Student: A glutamate on one of the target's helices stands out here, because the nanobody meets it with both backbone and side chains. The target is a DUF695 domain-containing protein from Actinomycetes, possibly a single domain of it: MFEWHGWATIRTTPEVVDFEDSATGDTVQAVARLVEGAQGIVNETVDLRWANGDLHLWVAGAHNHEGPRQLELYQAVAQAAPGSYGVLYTFDHDDEHWKRYVMRRGDVRLEVDESLSPHVPMVEDEDTDD

The starting nanobody, numbered sequentially rather than by an antibody scheme, is: QVQLVESGGGLVQAEGSLRLSCLVSGDVNVYLALGWYRQAPGKQREFVARIFILGSTDYADSVRGRFTISKDNSKKTLYLQMGSLQPEDTAVYYCRLTAPGDYWGQGTQVTVSS

In silico complex, binder last:
């Protein structure tokens, strides 16, 4: 069992922009075409929505088999929109560790997130023999 | 601007091997996946294998264990190593690039004789 949860704010460039859209029309089209082309390849939730003037990508799902195809899409989006930033968490139930992938500056990098690991070793009282 | 050119098809005996190549030309800075599809006479085009930008792979059940997809980024070439070929593998094989835009090659014929 493999699950993933992530988001990104879509931006054309990491540089400061004054009065411009954070994502140009070309960037929006490129990301939208990637998401469209991923249909039937990358399943579950892949959603692009405008919120408060920004374009957001949301990905979520669970799959019985290894293969977080959302990570592949996340990387492709990072390259298409190098100003984008976000996080993608994945959890492999066989590995029992959360992985955090950070999108920034056109790249997606793995960072192990020990603070979110849901696997805490069992804590139980010892059998007490007074 | 983007072109996909397949090669390596031909006639091969059953249980034989064949390696297909797909040269990707043009300015491709961003993509999700490169893949192979095939179409046998009288059938719809079907998925065979794909490799993603980060290297993950998918295979159709009918070819899993017999075919291996790979890519060489420096040569901009996608490969399909086909082993244990059977007459049912006879088809035109197409290369596909999933990018902003969706690109297909013209195909290469693979014929497996019994």
């Amino acid at each position: 069992m493999f699950e993933w949860h992530g988001w990104a704010t879509i931006r054309t460039t990491p540089e400061v922009v004054d009065f411009e859209d954070s994502a140009t029309g070309d960037t929006v089209q490129a990301v939208a075409r990637l998401v469209e082309g991923a249909q039937g390849i990358v399943n579950e939730t892949v959603d692009l929505r405008w919120a408060n003037g920004d374009l957001h990508l949301w990905v979520a799902g669970a799959h019985n088999h290894e293969g977080p195809r959302q990570l592949e899409l996340y990387q492709a989006v990072a390259q298409a929109a190098p100003g984008s930033y976000g996080v993608l968490y994945t959890f492999d139930h066989d590995d029992e560790h959360w992985k955090r992938y950070v999108m920034r500056r056109g790249d997606v990098r793995l960072e192990v997130d020990e603070s979110l690991s849901p696997h805490v070793p069992m804590v139980e009282d010892e059998d007490t023999d007074d | 601007q983007v072109q996909l050119v397949e090669s390596g098809g031909g006639l091969v005996q059953a249980e034989g091997s064949l390696r297909l190549s797909c040269l990707v030309s043009g300015d491709v800075n961003v993509y999700l996946a490169l893949g192979w599809y095939r179409q046998a006479p009288g059938k719809q085009r079907e998925f065979v294998a794909r490799i993603f930008i980060l290297g993950s792979t998918d295979y159709a059940d009918s070819v899993r264990g017999r075919f291996t997809i790979s890519k060489d980024n420096s040569k901009k070439t996608l490969y399909l190593q086909m082993g244990s070929l059977q007459p049912e593998d006879t088809a035109v094989y197409y290369c596909r690039l999933t990018a902003p835009g969706d690109y297909w090659g013209q195909g290469t014929q693979v014929t497996v004789s019994s």

How do they fit together?

Tutor: Every structure and outcome here is a computational prediction, and none comes from an assay. That glutamate is the target's E72, which hydrogen-bonds with the binder's CDR2 loop. Nearby, binder D58 forms a salt bridge with target R69. CDR1 and CDR3 lie against a largely nonpolar helical surface that includes the target's A30, L34, A38 and L73. Each design is compared with the parent, the best one so far.

Student: What happens with L54W, S56K and P100F in the binder?

Tutor: They are predicted to weaken binding greatly, and no reliable pose emerges. In the parent, L54 and S56 both hydrogen-bond to target E72, while P100 rests against target A30 and L34. Larger side chains may crowd these places, but the three effects can't be separated.

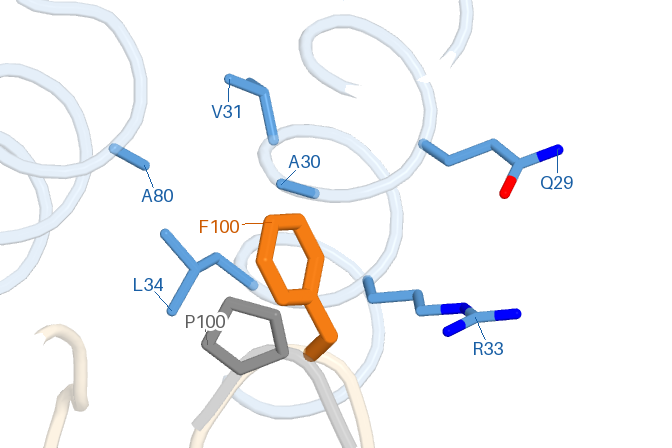
P100F on the parent's pose near target A30, R33 and L34, with the old side chain gray, the new one orange and target residues blue. In every panel, a dashed line is a polar contact in that particular model; some don't hold up in repeat predictions, and the text doesn't count them.

Student: And L54A alone?

Tutor: It is expected to hurt, leaving the pose uncertain. This CDR2 leucine lies against the target's L71, E72 and Q75. Alanine's methyl group covers much less surface, which may be the cost in this arrangement.

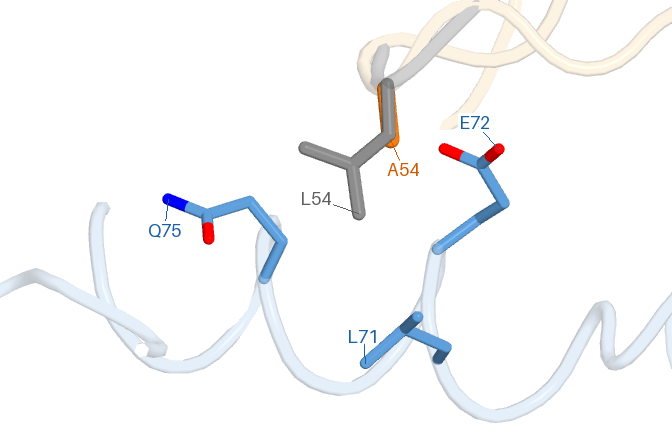
L54A on the parent's pose, beside target L71, E72 and Q75.

Student: What about L54A together with F52Y and S56H?

Tutor: Predicted binding is improved, and this becomes the parent. The pose shifts. Y52 stays against target R69 and E72 but leaves I41. A54 keeps its backbone hydrogen bond to E72, while H56 gives up serine's bonds to E72 and meets E66 and R69.

Elsewhere, the binder's framework F47 gains target G40 and I41, and binder R50 trades I41 for a hydrogen bond to G37's backbone. Binder V30 loses A80, and L32 loses A38. Alanine's effect seems to depend on its neighbors, though no single mutation earns the credit.

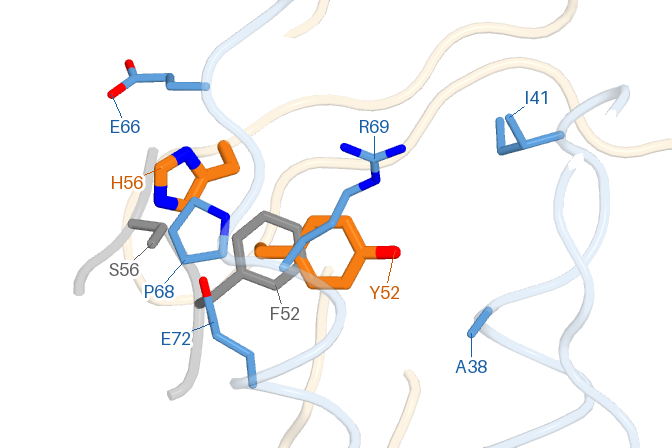
F52Y and S56H with target I41, E66, R69 and E72.

Student: How do D58V, G101V and D102L fare?

Tutor: That design is expected to be a much weaker binder, with no dependable placement. In the parent, D58 pairs with target R69 and touches I41. In CDR3, D102 lies against target R33, which G101 only grazes. Removing acids beside arginines plausibly costs attraction, although replacing a flexible glycine could also matter.

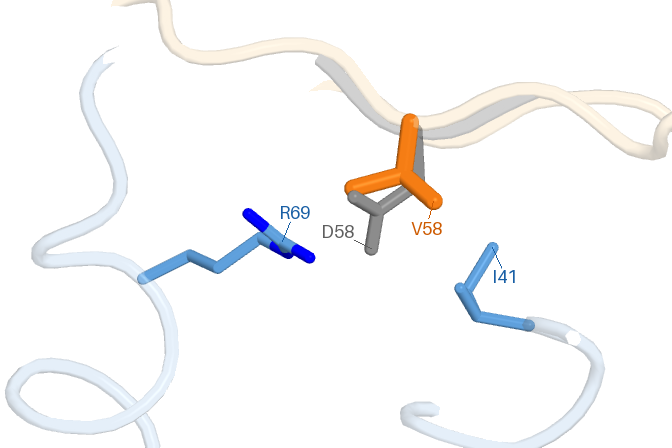
D58V on the parent's pose, beside target I41 and R69.

Student: What do R50S and I53K do in CDR2?

Tutor: They rank far worse, and the binder finds no convincing pose. The parent's R50 hydrogen-bonds to the backbone of target G37, A38 and Q39, which serine is probably too short to reach. I53 binds E72 through its backbone, something lysine could also do. That makes R50S the likelier cause, though it isn't isolated.

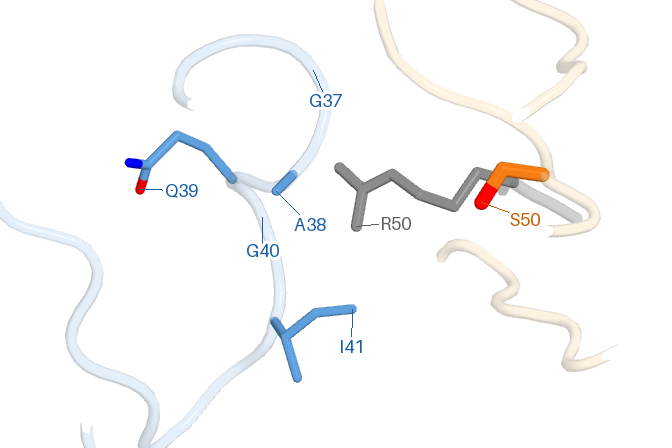
R50S near target G37, A38 and Q39.

Student: And I53R by itself?

Tutor: It is predicted to strengthen binding, so it is carried forward. Position 53 keeps its backbone bond to target E72, and binder R50 loses its bond to A38. No new salt bridge appears, so the contacts don't explain the gain.

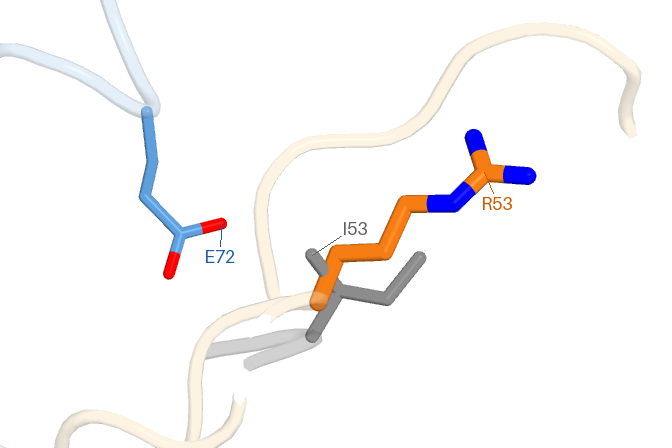
I53R beside target E72.

Student: In CDR3, what about T98I with P100L?

Tutor: Predicted binding is sharply reduced, and the pose is unresolved. The parent's T98 touches target L34 and G37. P100 nestles against A30, L34 and A80, and its backbone hydrogen-bonds to R33. Proline's ring restricts the backbone, so leucine may loosen a useful loop shape, but either mutation could be responsible.

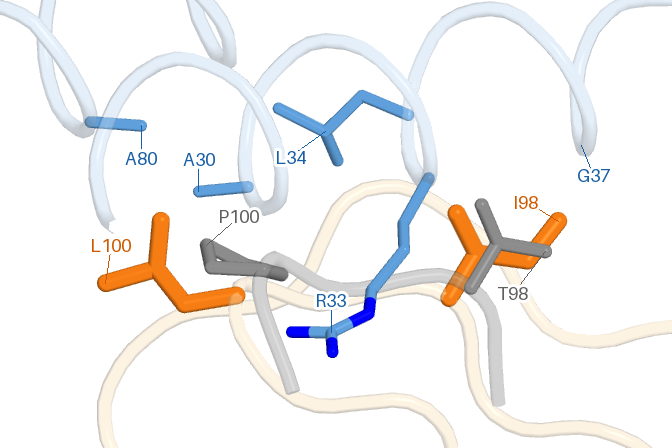
P100L and T98I on the parent's pose, near target A30, R33, L34 and G37.

Student: What does L32T do in CDR1?

Tutor: It is expected to hurt badly, with no trustworthy pose remaining. The parent's L32 sits against the target's A38, E72 and L73. Threonine is shorter and carries a hydroxyl, so it probably fills that mostly nonpolar spot poorly.

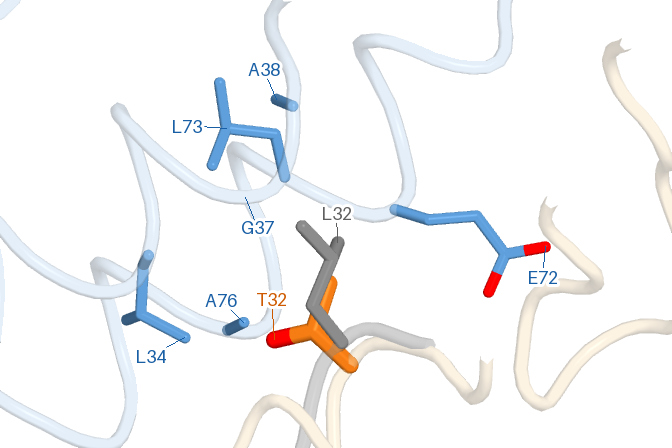
L32T on the parent's pose, near target A38, E72 and L73.

Student: Suppose we combine L32Q, Y52A and G55S?

Tutor: The design ranks far worse and lacks a settled pose. Glutamine puts a polar amide where leucine meets target A38 and L73, and alanine removes the ring lying against R69 and E72. Binder G55 has no steady target contact, though it may help CDR2 turn. Any of these could contribute.

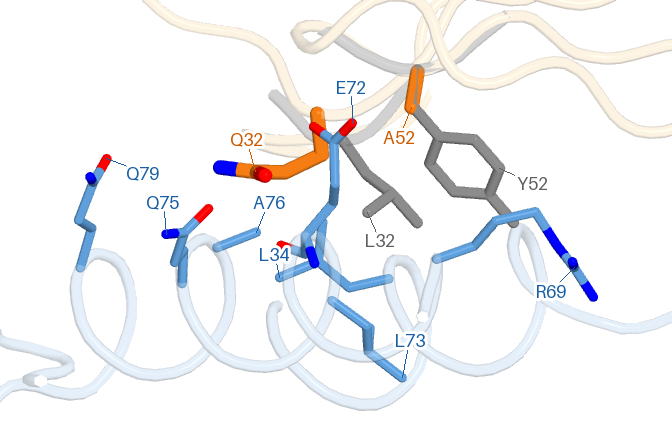
L32Q and Y52A on the parent's pose, near target R69, E72 and L73.

Student: And A54G, G55D and A99I?

Tutor: Together they are predicted to weaken binding severely, and the placement becomes unreliable. The parent's A54 bonds to target E72 through its backbone, G55 makes no lasting contact, and A99 only brushes R33 and L34. Changes to the CDR2 turn or crowding in CDR3 are possible, but the contacts don't settle it.

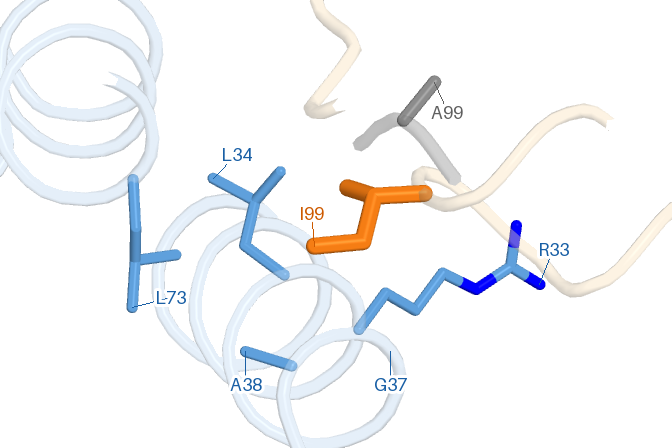
A99I near target R33, L34 and G37.

Student: What comes of T57D with T98I?

Tutor: This is expected to be a stronger binder, and it becomes the parent. D57, like the threonine, only skims target R69. I98 stays against G37 but loses L34. Binder R50 regains its bond to A38's backbone, and binder R96 gains one to R33's backbone, so the benefit may be indirect. Since isoleucine is tolerated here, P100L looks the likelier problem in the earlier pair.

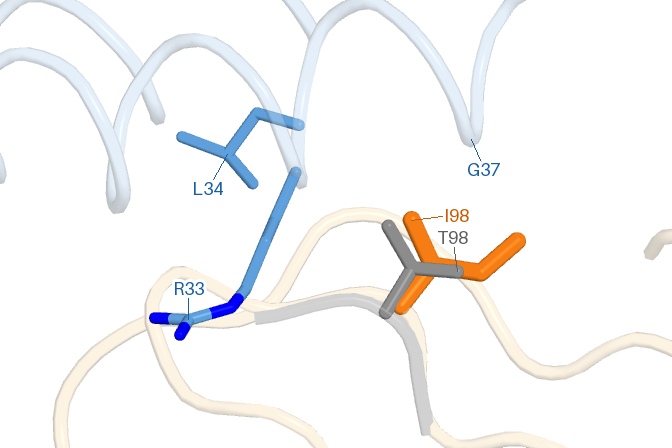
T98I beside target R33, L34 and G37.

Student: What about L32Q alone?

Tutor: Predicted binding is greatly reduced. Leucine's close fit with target A38, E72 and L73 gives way to faint contact with L34, E72 and L73. Binder V30 also loses A76 and Q79, and Y52 loses E72. A polar side chain here seems to loosen the neighboring contacts too.

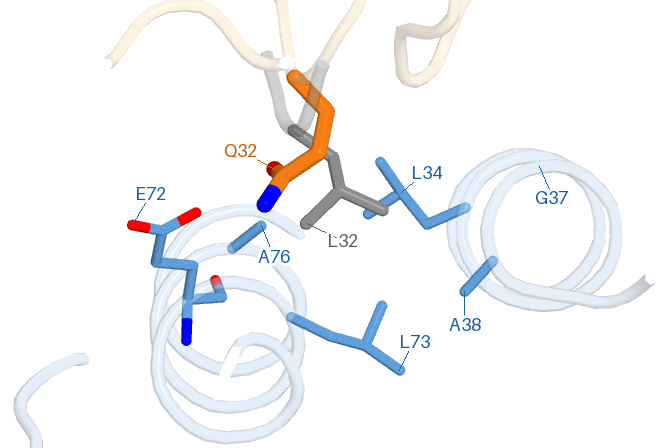
L32Q among target L34, A38, E72 and L73.

Student: And L32F?

Tutor: It ranks worse, though less drastically than glutamine. Phenylalanine retains the contacts with target A38, E72 and L73, while binder D58 ends up near the like-charged target E44. The ring may be too bulky, which suggests that shape matters as well as nonpolar character.

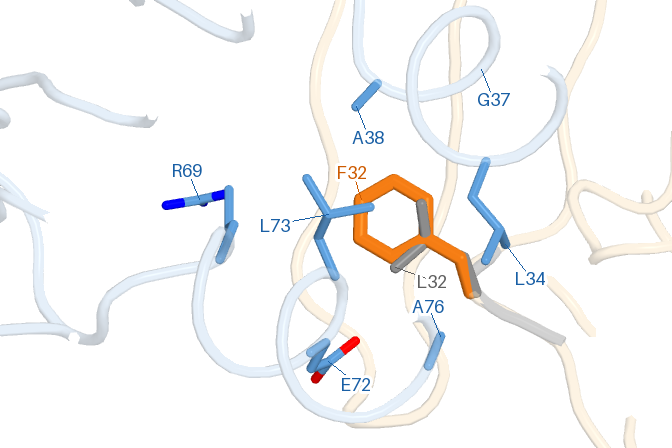
L32F among target A38, E72, L73 and A76.

Student: What does D57L change?

Tutor: Predicted binding is essentially unchanged, so the parent stays. Leucine and aspartate both make only glancing contact with target R69, so the charge here probably matters little.

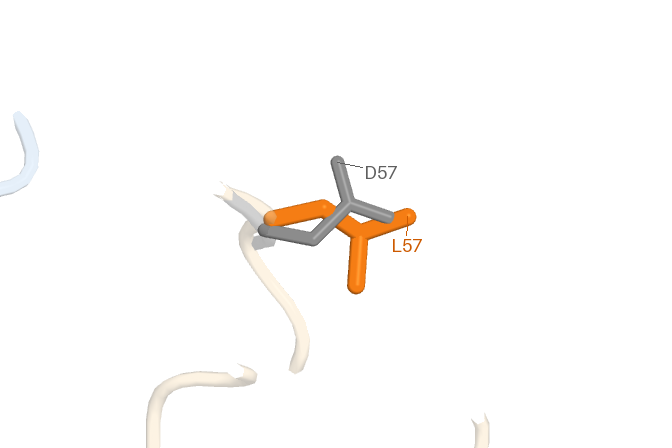
D57L, with no target residue close enough to be drawn.

Student: How about R53V with D57T?

Tutor: They rank about the same, and the parent is retained. V53 keeps the backbone bond to target E72, and T57 has no steady contact. Arginine seems dispensable in this setting. Restoring threonine at no apparent cost also points toward T98I as the source of the earlier gain, without isolating it.

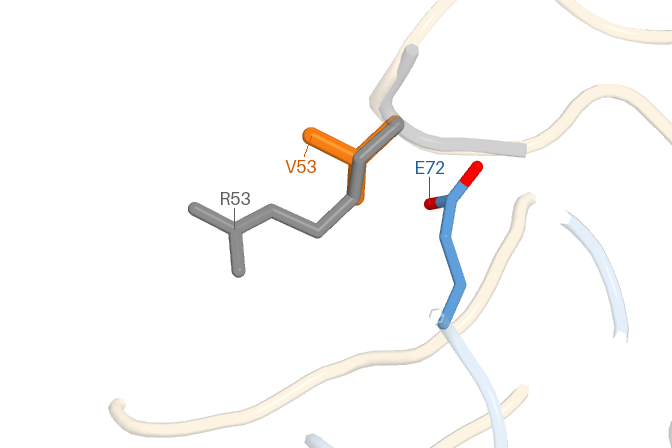
R53V beside target E72.

Student: And V30R with L32F?

Tutor: They are expected to hurt. Binder V30 rests against target A76 and Q79, whereas R30 merely brushes Q79. F32 keeps leucine's partners. Binder D57 gains a backbone bond to R69, but R53 loses its bond to E72. L32F already ranks worse alone, so the share of V30R is unclear.

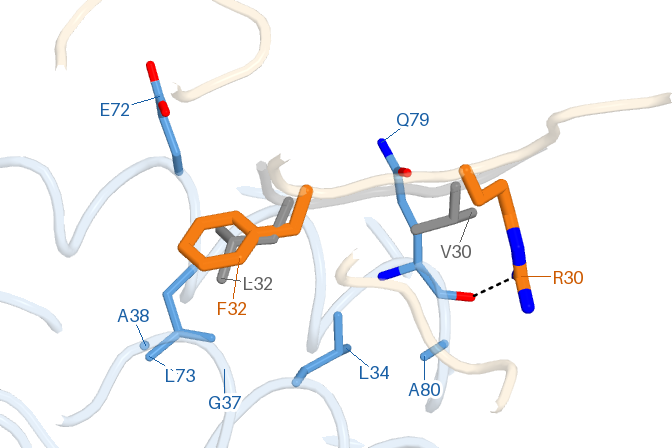
L32F and V30R near target A38, E72, L73 and Q79.

Student: Which design is best overall?

Tutor: The one carrying F52Y, I53R, L54A, S56H, T57D and T98I. It ranks far better than the start, and its predicted interface is confident. Its sequence is: QVQLVESGGGLVQAEGSLRLSCLVSGDVNVYLALGWYRQAPGKQREFVARIYRAGHDDYADSVRGRFTISKDNSKKTLYLQMGSLQPEDTAVYYCRLIAPGDYWGQGTQVTVSS

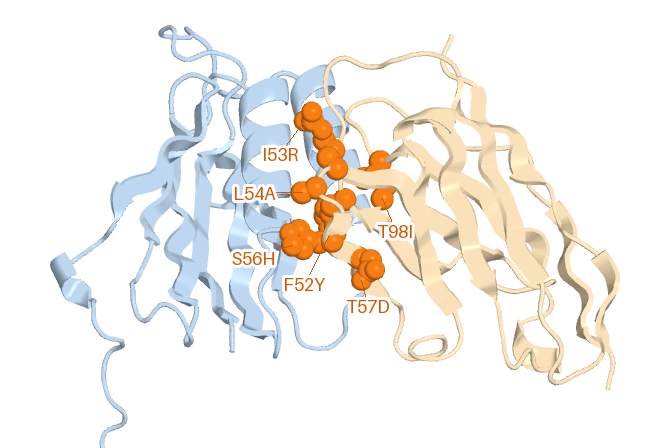
The final complex, with the target pale blue, the binder pale orange and side chains that differ from the start as orange spheres.

Student: So what does this target want from a binder?

Tutor: The predictions favor a medium-sized nonpolar side chain at binder position 32, against target A38, E72 and L73. Leucine outranks all the replacements tried, and that is the clearest evidence from single mutations.

The other preferences rest on combined mutations and modelled contacts. In CDR2, they favor backbone hydrogen bonds from positions 53 and 54 to target E72, rings at 52 and 56 beside R69, and an acid at 58 to pair with R69. A long hydrogen-bond donor, R50, reaches the target's backbone from G37 to Q39. Nonpolar V30, F47, I98 and P100 cover the surrounding surface, while binder R96 pairs with target E36 and D102 lies against R33. Positions 53 and 57 appear to allow varied side chains.

The predictions argue against polar or oversized residues at 32. More tentatively, they argue against shortening R50, stripping the acids at 58 and 102, or replacing P100 with something bulky.